# Side-chain requirements for a minibinder against a Robiginitalea amidohydrolase family protein

The surface covered by the binder was a mixture of loops and helices bearing aromatic residues, prolines, leucines and several charged side chains. It belonged to an amidohydrolase family protein from Robiginitalea sp. SC105, of which the sequence used may represent a single domain.

Target sequence: MLGEISNQYEGIAPSDSRMHPYYALAEELNIPIAIHMGSGLPGHFYFEPKMTPLLSNPLELEPIIRKFPKLRISVMHYGEPFIDELIAMMGNFPQIYADIGGIQVYYPREYFYEYHLKKLVSAGFGKHIMFGSDMILFPELLGRAIEVINEAPFLSMEQKEDIFYNNAARFLNLDAK

The starting design was a 73-residue minibinder with three helices.

Starting sequence: QPARFYPAQVYERAFAKILAKLRKKPGNAEARYRLSGIIAALERLAALFKRYGEDESAEVIQRLIDRFKAVLQ

Here is the predicted structure of the unmutated complex.
């Protein structure tokens, strides 16, 4: 399955042994996966009570990576707000990618730049951060989601193209088209 | 990339369920508790946008807050 794995909405660790056959198959077939990490939407607990930040920290991926070392994994929503933990994982495991997944619409622009996006890019992981657009509660802000990336003063044009296209093409093992 | 509906669909489904419970029984204590928690989270978010001078984003969020508060009257 190339789609989202949302174990955190069920109160289940991503490394739960019930998931191992799926991870083994994806690794064997060279199919990347995406795992929902991080705190979710504003107030997520109140409409999904089994949601648990405790099991949503990118560090929870380590047992998966050690057991399935060739499996490419996208940390959905870059594991927001666990930025330092994501950096620790990306620095140790080059098969890890992350997407933004619309999270920038839930933060003031300057806050997102300073405390989230710039940290990831300045740590050297700009080639592994993908745009993603699947978590937008407020349709009126979709244009803003794009503009926040396009107008980031610390991103080169290449880094913007990486976020919008090249990184996802690489992660999905596609020809750039 | 294929369409990305999953998190938005979760919000829509959860909101619909809470709102439906309140239409059937306005005094449903669990539904009122959950909607109040969502309102509080959104109020914090709107205030954060205002603090950073992003009034347009804050207003988008405030319109949802106002709708939800009206349900709780």
């Amino acid at each position: 399955m190339l789609g989202e794995i949302s174990n955190q909405y069920e109160g289940i660790a991503p490394s739960d042994s019930r998931m191992h056959p799926y991870y083994a198959l994806a690794e064997e077939l060279n199919i990347p996966i995406a795992i929902h990490m991080g705190s979710g939407l504003p107030g997520h607990f109140y409409f999904e009570p089994k949601m648990t930040p405790l099991l949503s920290n990118p560090l929870e991926l380590e047992p998966i990576i050690r057991k399935f070392p060739k499996l490419r994994i996208s940390v959905m929503h870059y594991g927001e707000p666990f930025i330092d933990e994501l950096i620790a994982m990306m620095g140790n495991f080059p098969q890890i990618y992350a997407d933004i997944g619309g999270i920038q619409v839930y933060y003031p622009r300057e806050y997102f730049y300073e405390y989230h996006l710039k940290k990831l890019v300045s740590a050297g992981f700009g080639k592994h951060i993908m745009f993603g657009s699947d978590m937008i509660l407020f349709p009126e802000l979709l244009g803003r989601a794009i503009e926040v990336i396009n107008e980031a003063p610390f991103l080169s044009m290449e880094q913007k193209e990486d976020i919008f296209y090249n990184n996802a093409a690489r992660f999905l093992n596609l020809d750039a088209k | 990339q294929p369409a990305r509906f999953y998190p938005a669909q979760v919000y829509e489904r959860a909101f619909a369920k809470i709102l439906a419970k309140l239409r059937k029984k306005p005094g449903n204590a669990e539904a009122r508790y959950r909607l109040s928690g969502i309102i509080a989270a959104l109020e914090r978010l709107a205030a954060l946008f205002k603090r950073y001078g992003e009034d347009e984003s804050a207003e988008v969020i405030q319109r949802l807050i106002d709708r939800f508060k009206a349900v709780l009257q």

All structures were modelled, and the effect of each change on binding was likewise computed rather than measured. Each trial was built on, and compared with, the best design so far.

## 1. R34T, V60Q, I61M and L64Y

Together, R34T, V60Q, I61M and L64Y were predicted to leave the stability of the complex essentially unchanged, so the starting design was kept. In helix 2, threonine lay against target Y46 and F47 but lacked arginine's hydrogen bonds to their backbone. The three helix 3 positions lost contact with target F138. The binder shifted, and new helix 1 contacts with target L41 and F138 may have compensated.

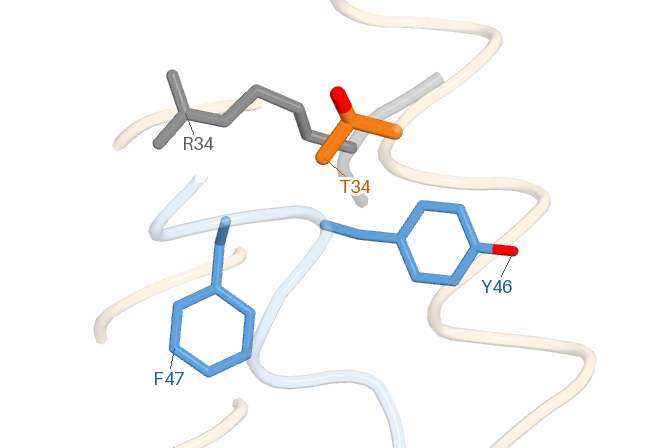
R34T beside target Y46 and F47, with the old side chain in gray, the new one in orange and target residues in blue. Only one of the repeated predictions is pictured each time, with dashes for its possible hydrogen bonds; the discussion ignores those that don't recur across predictions.

## 2. A14R, A41L, E54Q and L64F

The combination of A14R, A41L, E54Q and L64F was predicted to destabilize the complex severely and was discarded. No reliable binding arrangement emerged. Larger side chains may have crowded target F47 and P42, where the alanines had sat, and neutral glutamine could not have preserved the salt bridge from binder E54 to target R144.

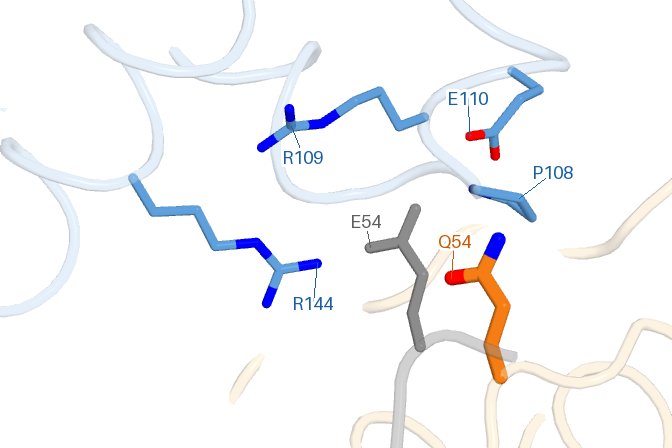
E54Q with target P108, R109, E110 and R144.

## 3. P7A and V10I

The helix 1 substitutions P7A and V10I were predicted to destabilize the complex and were not retained. Alanine met target M135 and I136, where proline had only grazed the surface, but isoleucine found no lasting partner. Binder R34 also lost its hydrogen bond to the target F47 backbone, a possible source of the penalty.

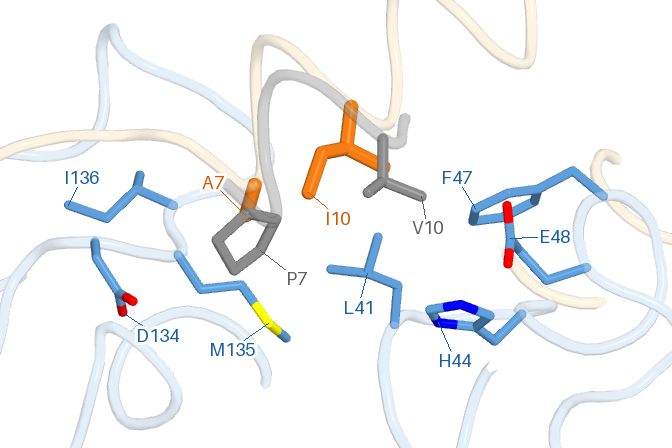
P7A and V10I among target residues including L41, F47, M135 and I136.

## 4. Q1S and L45F

Introducing Q1S and L45F was predicted to stabilize the complex, and both were carried forward. In helix 2, leucine had touched target Y106, whereas phenylalanine rested against target P42 and Y107, rings well suited to an aromatic partner. The binder shifted, bringing its Y6 and P7 onto target Y106. Position 1 made no persistent contact in either form, so L45F was the likelier cause, although it was not tested alone.

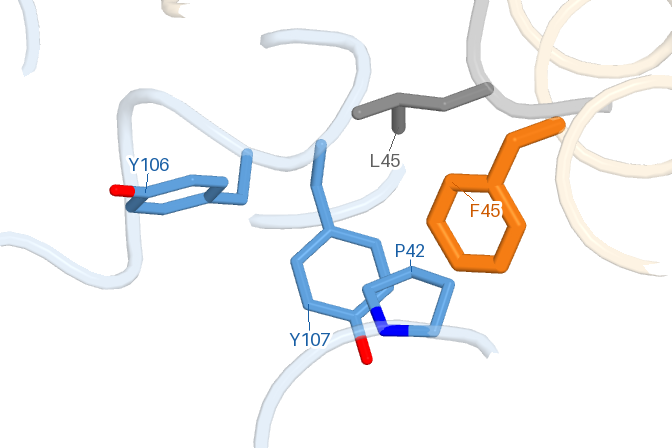
L45F with target P42, Y106 and Y107.

## 5. R34V, I38V, F45Y and Y52R

Changing helix 2 through R34V, I38V, F45Y and Y52R was predicted to destabilize the complex greatly, and the variant was dropped. It could not be placed on the target with confidence, leaving the cause uncertain. All four original residues had made contacts, and removing the binder's Y52 ring from target P108, E110 and Y111 was one plausible cost.

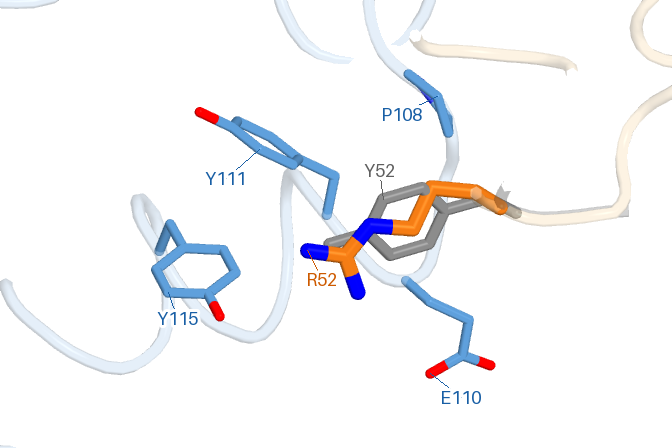
Y52R with target P108, E110, Y111 and Y115.

## 6. Y33M, R34M and F49M

Three methionine substitutions, Y33M, R34M and F49M, were predicted to destabilize the complex strongly and were rejected. In the shifted binder, position 33 scarcely reached target Y46, position 34 moved to target F47, and position 49 lost target P108. Flexible methionine was perhaps a poor replacement for flat rings, despite being hydrophobic.

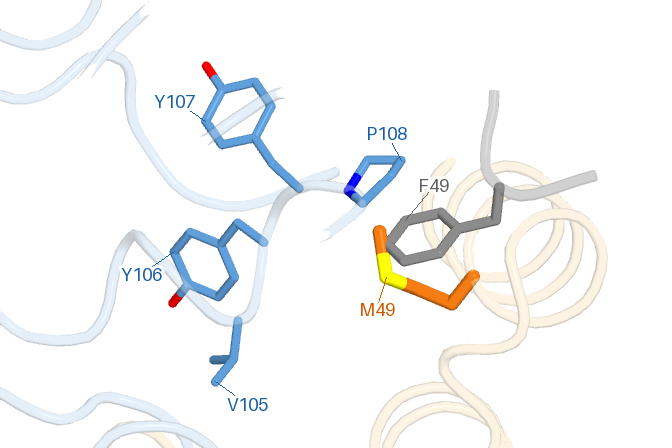
F49M with target V105, Y106, Y107 and P108.

## 7. P7R, A14V, I38A and F45I

P7R, A14V, I38A and F45I were jointly predicted to destabilize the complex and were set aside. Arginine gave up proline's contacts with target V105, Y106 and L141, while alanine at binder position 38 only brushed the target. Isoleucine kept target P42 but lost Y107, and valine still met target F47. Reduced nonpolar packing offered a likely explanation.

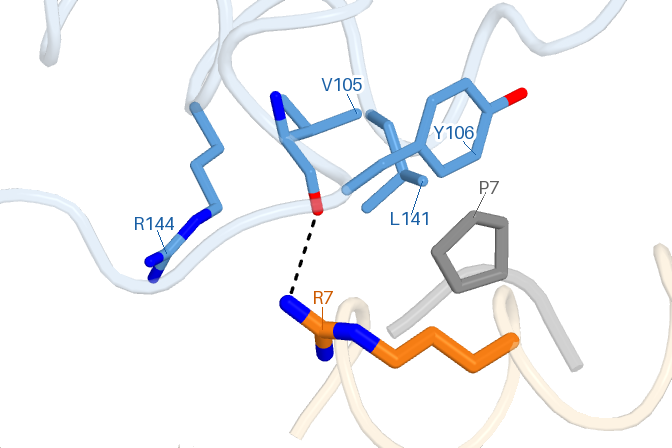
P7R with target V105, Y106, L141 and R144.

## 8. R4S, Y6E, R34E and F49E

The set R4S, Y6E, R34E and F49E was predicted to destabilize the complex by a wide margin and was not kept. The binder moved, and its positions 6 and 34 lost their packing against target Y106 and Y46, respectively. Binder E49 formed a salt bridge with target R144, apparently too little to repay the loss of phenylalanine from target Y106, Y107 and P108.

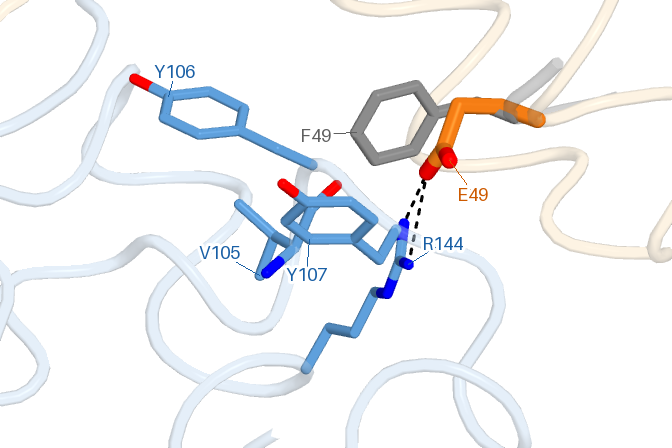
F49E with target V105, Y106, Y107 and R144, the old binder superimposed on the new pose.

## 9. Y11W, F45Y and E54R

Combining Y11W, F45Y and E54R was predicted to destabilize the complex, so the trial 4 design stood. Tryptophan lost tyrosine's contact with target F47 and its hydrogen bond to the target P42 backbone. Binder Y45 traded packing against target Y107 for a hydrogen bond to the target Y106 backbone. Arginine paired with target E110 instead of R144 but lay near target R109, whose backbone glutamate had bonded, and charge repulsion may have contributed.

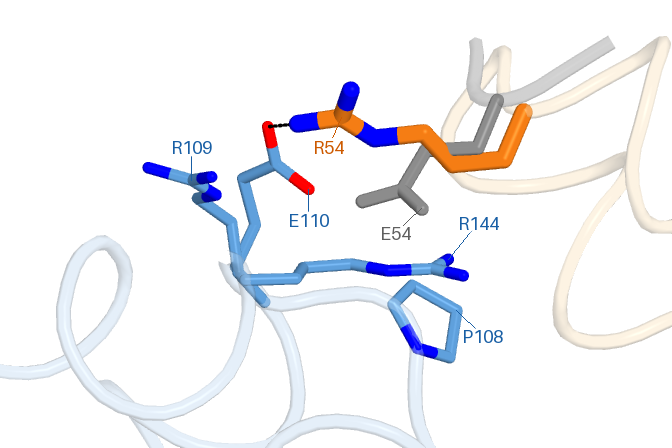
E54R with target P108, R109, E110 and R144.

## 10. P7A, V10I, Y33F and A46R

Together, P7A, V10I, Y33F and A46R were predicted to stabilize the complex and were adopted. Isoleucine reached target L41, F47 and Y106, a hydrophobic patch that the shorter valine had barely approached. Alanine retained target Y106, phenylalanine retained target Y46, and arginine had no steady partner. Binder Y6 gained target V105, L141 and R144.

P7A and V10I had been unfavorable in trial 3. The shift in trial 4 may have brought helix 1 within reach of this patch, although Y33F or A46R could also explain the difference.

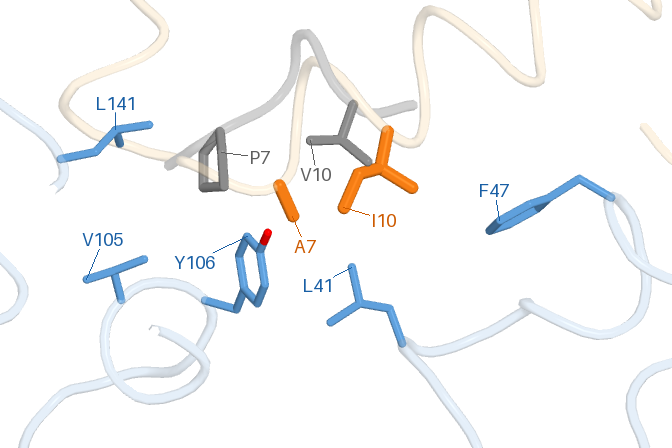
V10I and P7A with target L41, F47, V105, Y106 and L141.

## 11. I10A and E54A

The alanine substitutions I10A and E54A were predicted to destabilize the complex and were discarded. Binder position 10 largely withdrew from its hydrophobic patch, while loop position 54 lost target P108 and the hydrogen bond to the target R109 backbone. Alanine was probably too short at one or both sites.

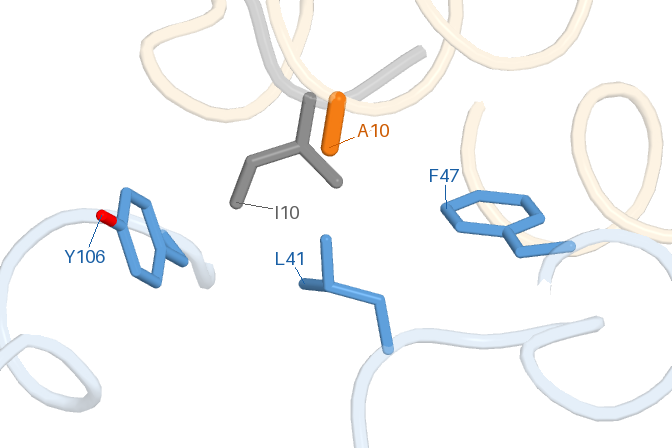
I10A with target L41, F47 and Y106.

## 12. R34F, I38Q, F45T and F49I

R34F, I38Q, F45T and F49I were predicted to destabilize the complex sharply, and none was kept. No dependable bound structure was obtained. Polar side chains may have been ill suited to binder position 38, against target Y46 and F47, and position 45, against target P42 and Y107.

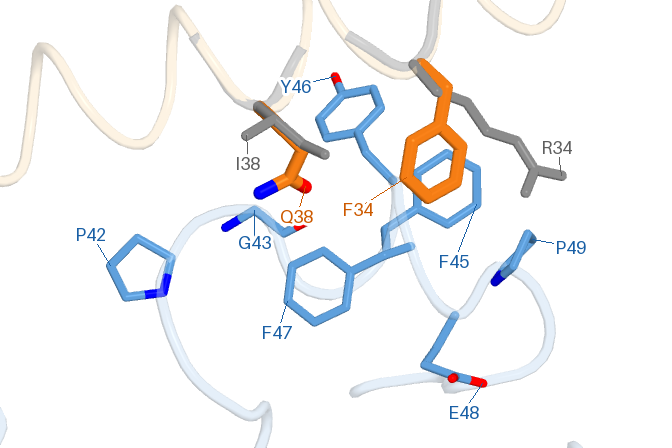
R34F and I38Q near target P42, Y46, F47 and P49, the variant superimposed on the earlier design's pose.

## 13. I10L and F49M

The pair I10L and F49M was predicted to destabilize the complex and was rejected. Leucine held target L41 but lost F47 and Y106, while methionine held target P108 but lost Y107. Both replacements were hydrophobic, which suggested that shape also mattered.

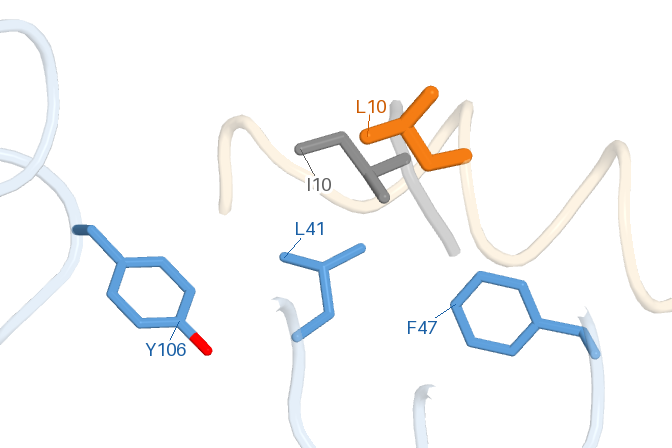
I10L with target L41, F47 and Y106.

## 14. F33H and F45M

Introducing F33H and F45M was predicted to destabilize the complex severely, leaving the trial 10 design as the best so far. The more polar histidine hardly reached target Y46, and methionine contacted target P42 and Y106 rather than P42 and Y107. The binder shifted, possibly because the two phenyl rings had helped to seat helix 2.

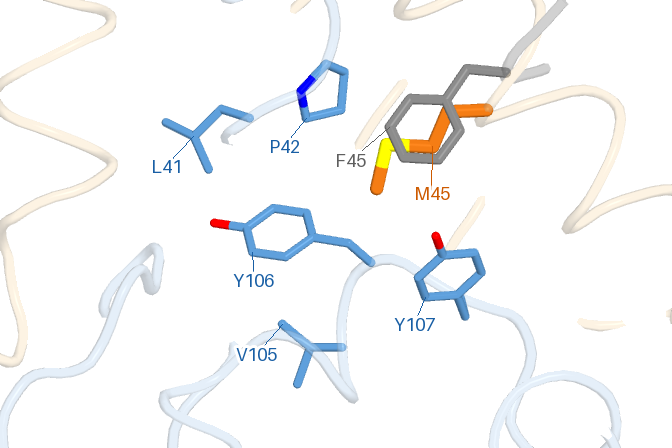
F45M with target L41, P42, V105, Y106 and Y107.

## 15. R44D, Y52F and L64M

The set R44D, Y52F and L64M was predicted to stabilize the complex and was retained. Phenylalanine preserved tyrosine's contacts with target P108, E110 and Y111 and added Y115. Binder R34 also regained hydrogen bonds to the backbone of target Y46 and F47. Positions 44 and 64 had no steady target contact, so a closer fit without the hydroxyl was plausible but unproven.

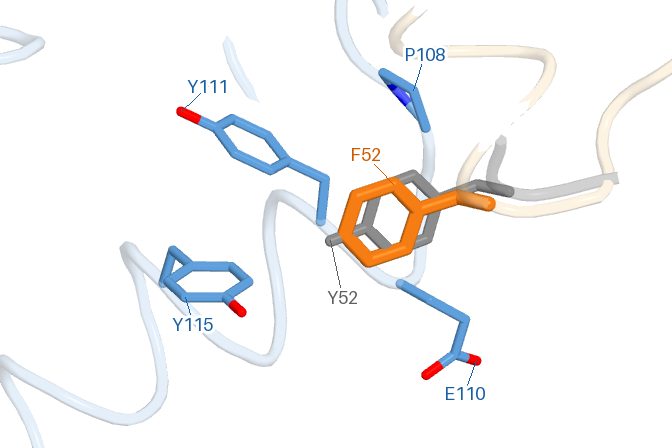
Y52F with target P108, E110, Y111 and Y115.

## The final design and the preferences of the target

The best design overall came from trial 15 and was predicted to form a far more stable complex than the starting design. It carried Q1S, P7A, V10I, Y33F, R44D, L45F, A46R, Y52F and L64M.

Final sequence: SPARFYAAQIYERAFAKILAKLRKKPGNAEARFRLSGIIAALEDFRALFKRFGEDESAEVIQRMIDRFKAVLQ

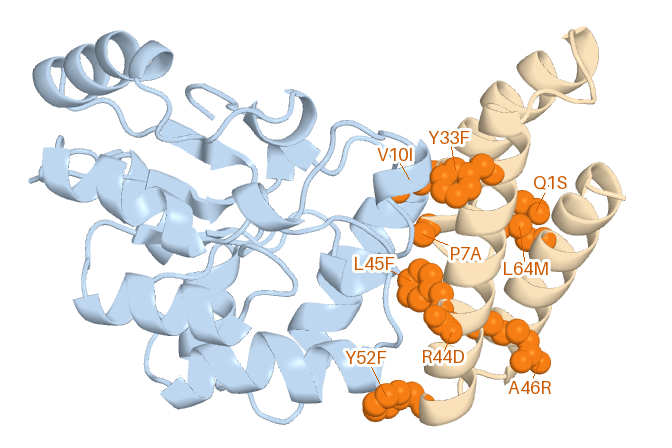
The final complex, with the target in pale blue, the binder in pale orange and side chains that differ from the start as orange spheres.

The predictions favored an aromatic face on binder helix 2: F33 against target Y46, F45 against target P42 and Y107, F49 against target Y107 and P108, and F52 against target Y111 and Y115. Nonpolar I38 and L48 completed this face, while I10 in helix 1 fitted target L41, F47 and Y106. Binder positions 14 and 41 remained small. Hydrogen bonds ran to the target backbone, from binder Y11 to P42, R34 to Y46 and F47, and E54 to R109. Helix 3 tolerated several substitutions.

The predictions disfavored variants that replaced the aromatic rings with aliphatic, polar or charged side chains, shortened or reshaped binder I10, or removed or reversed the charge of binder E54. Because substitutions were always tested in groups, each of these preferences remained an inference.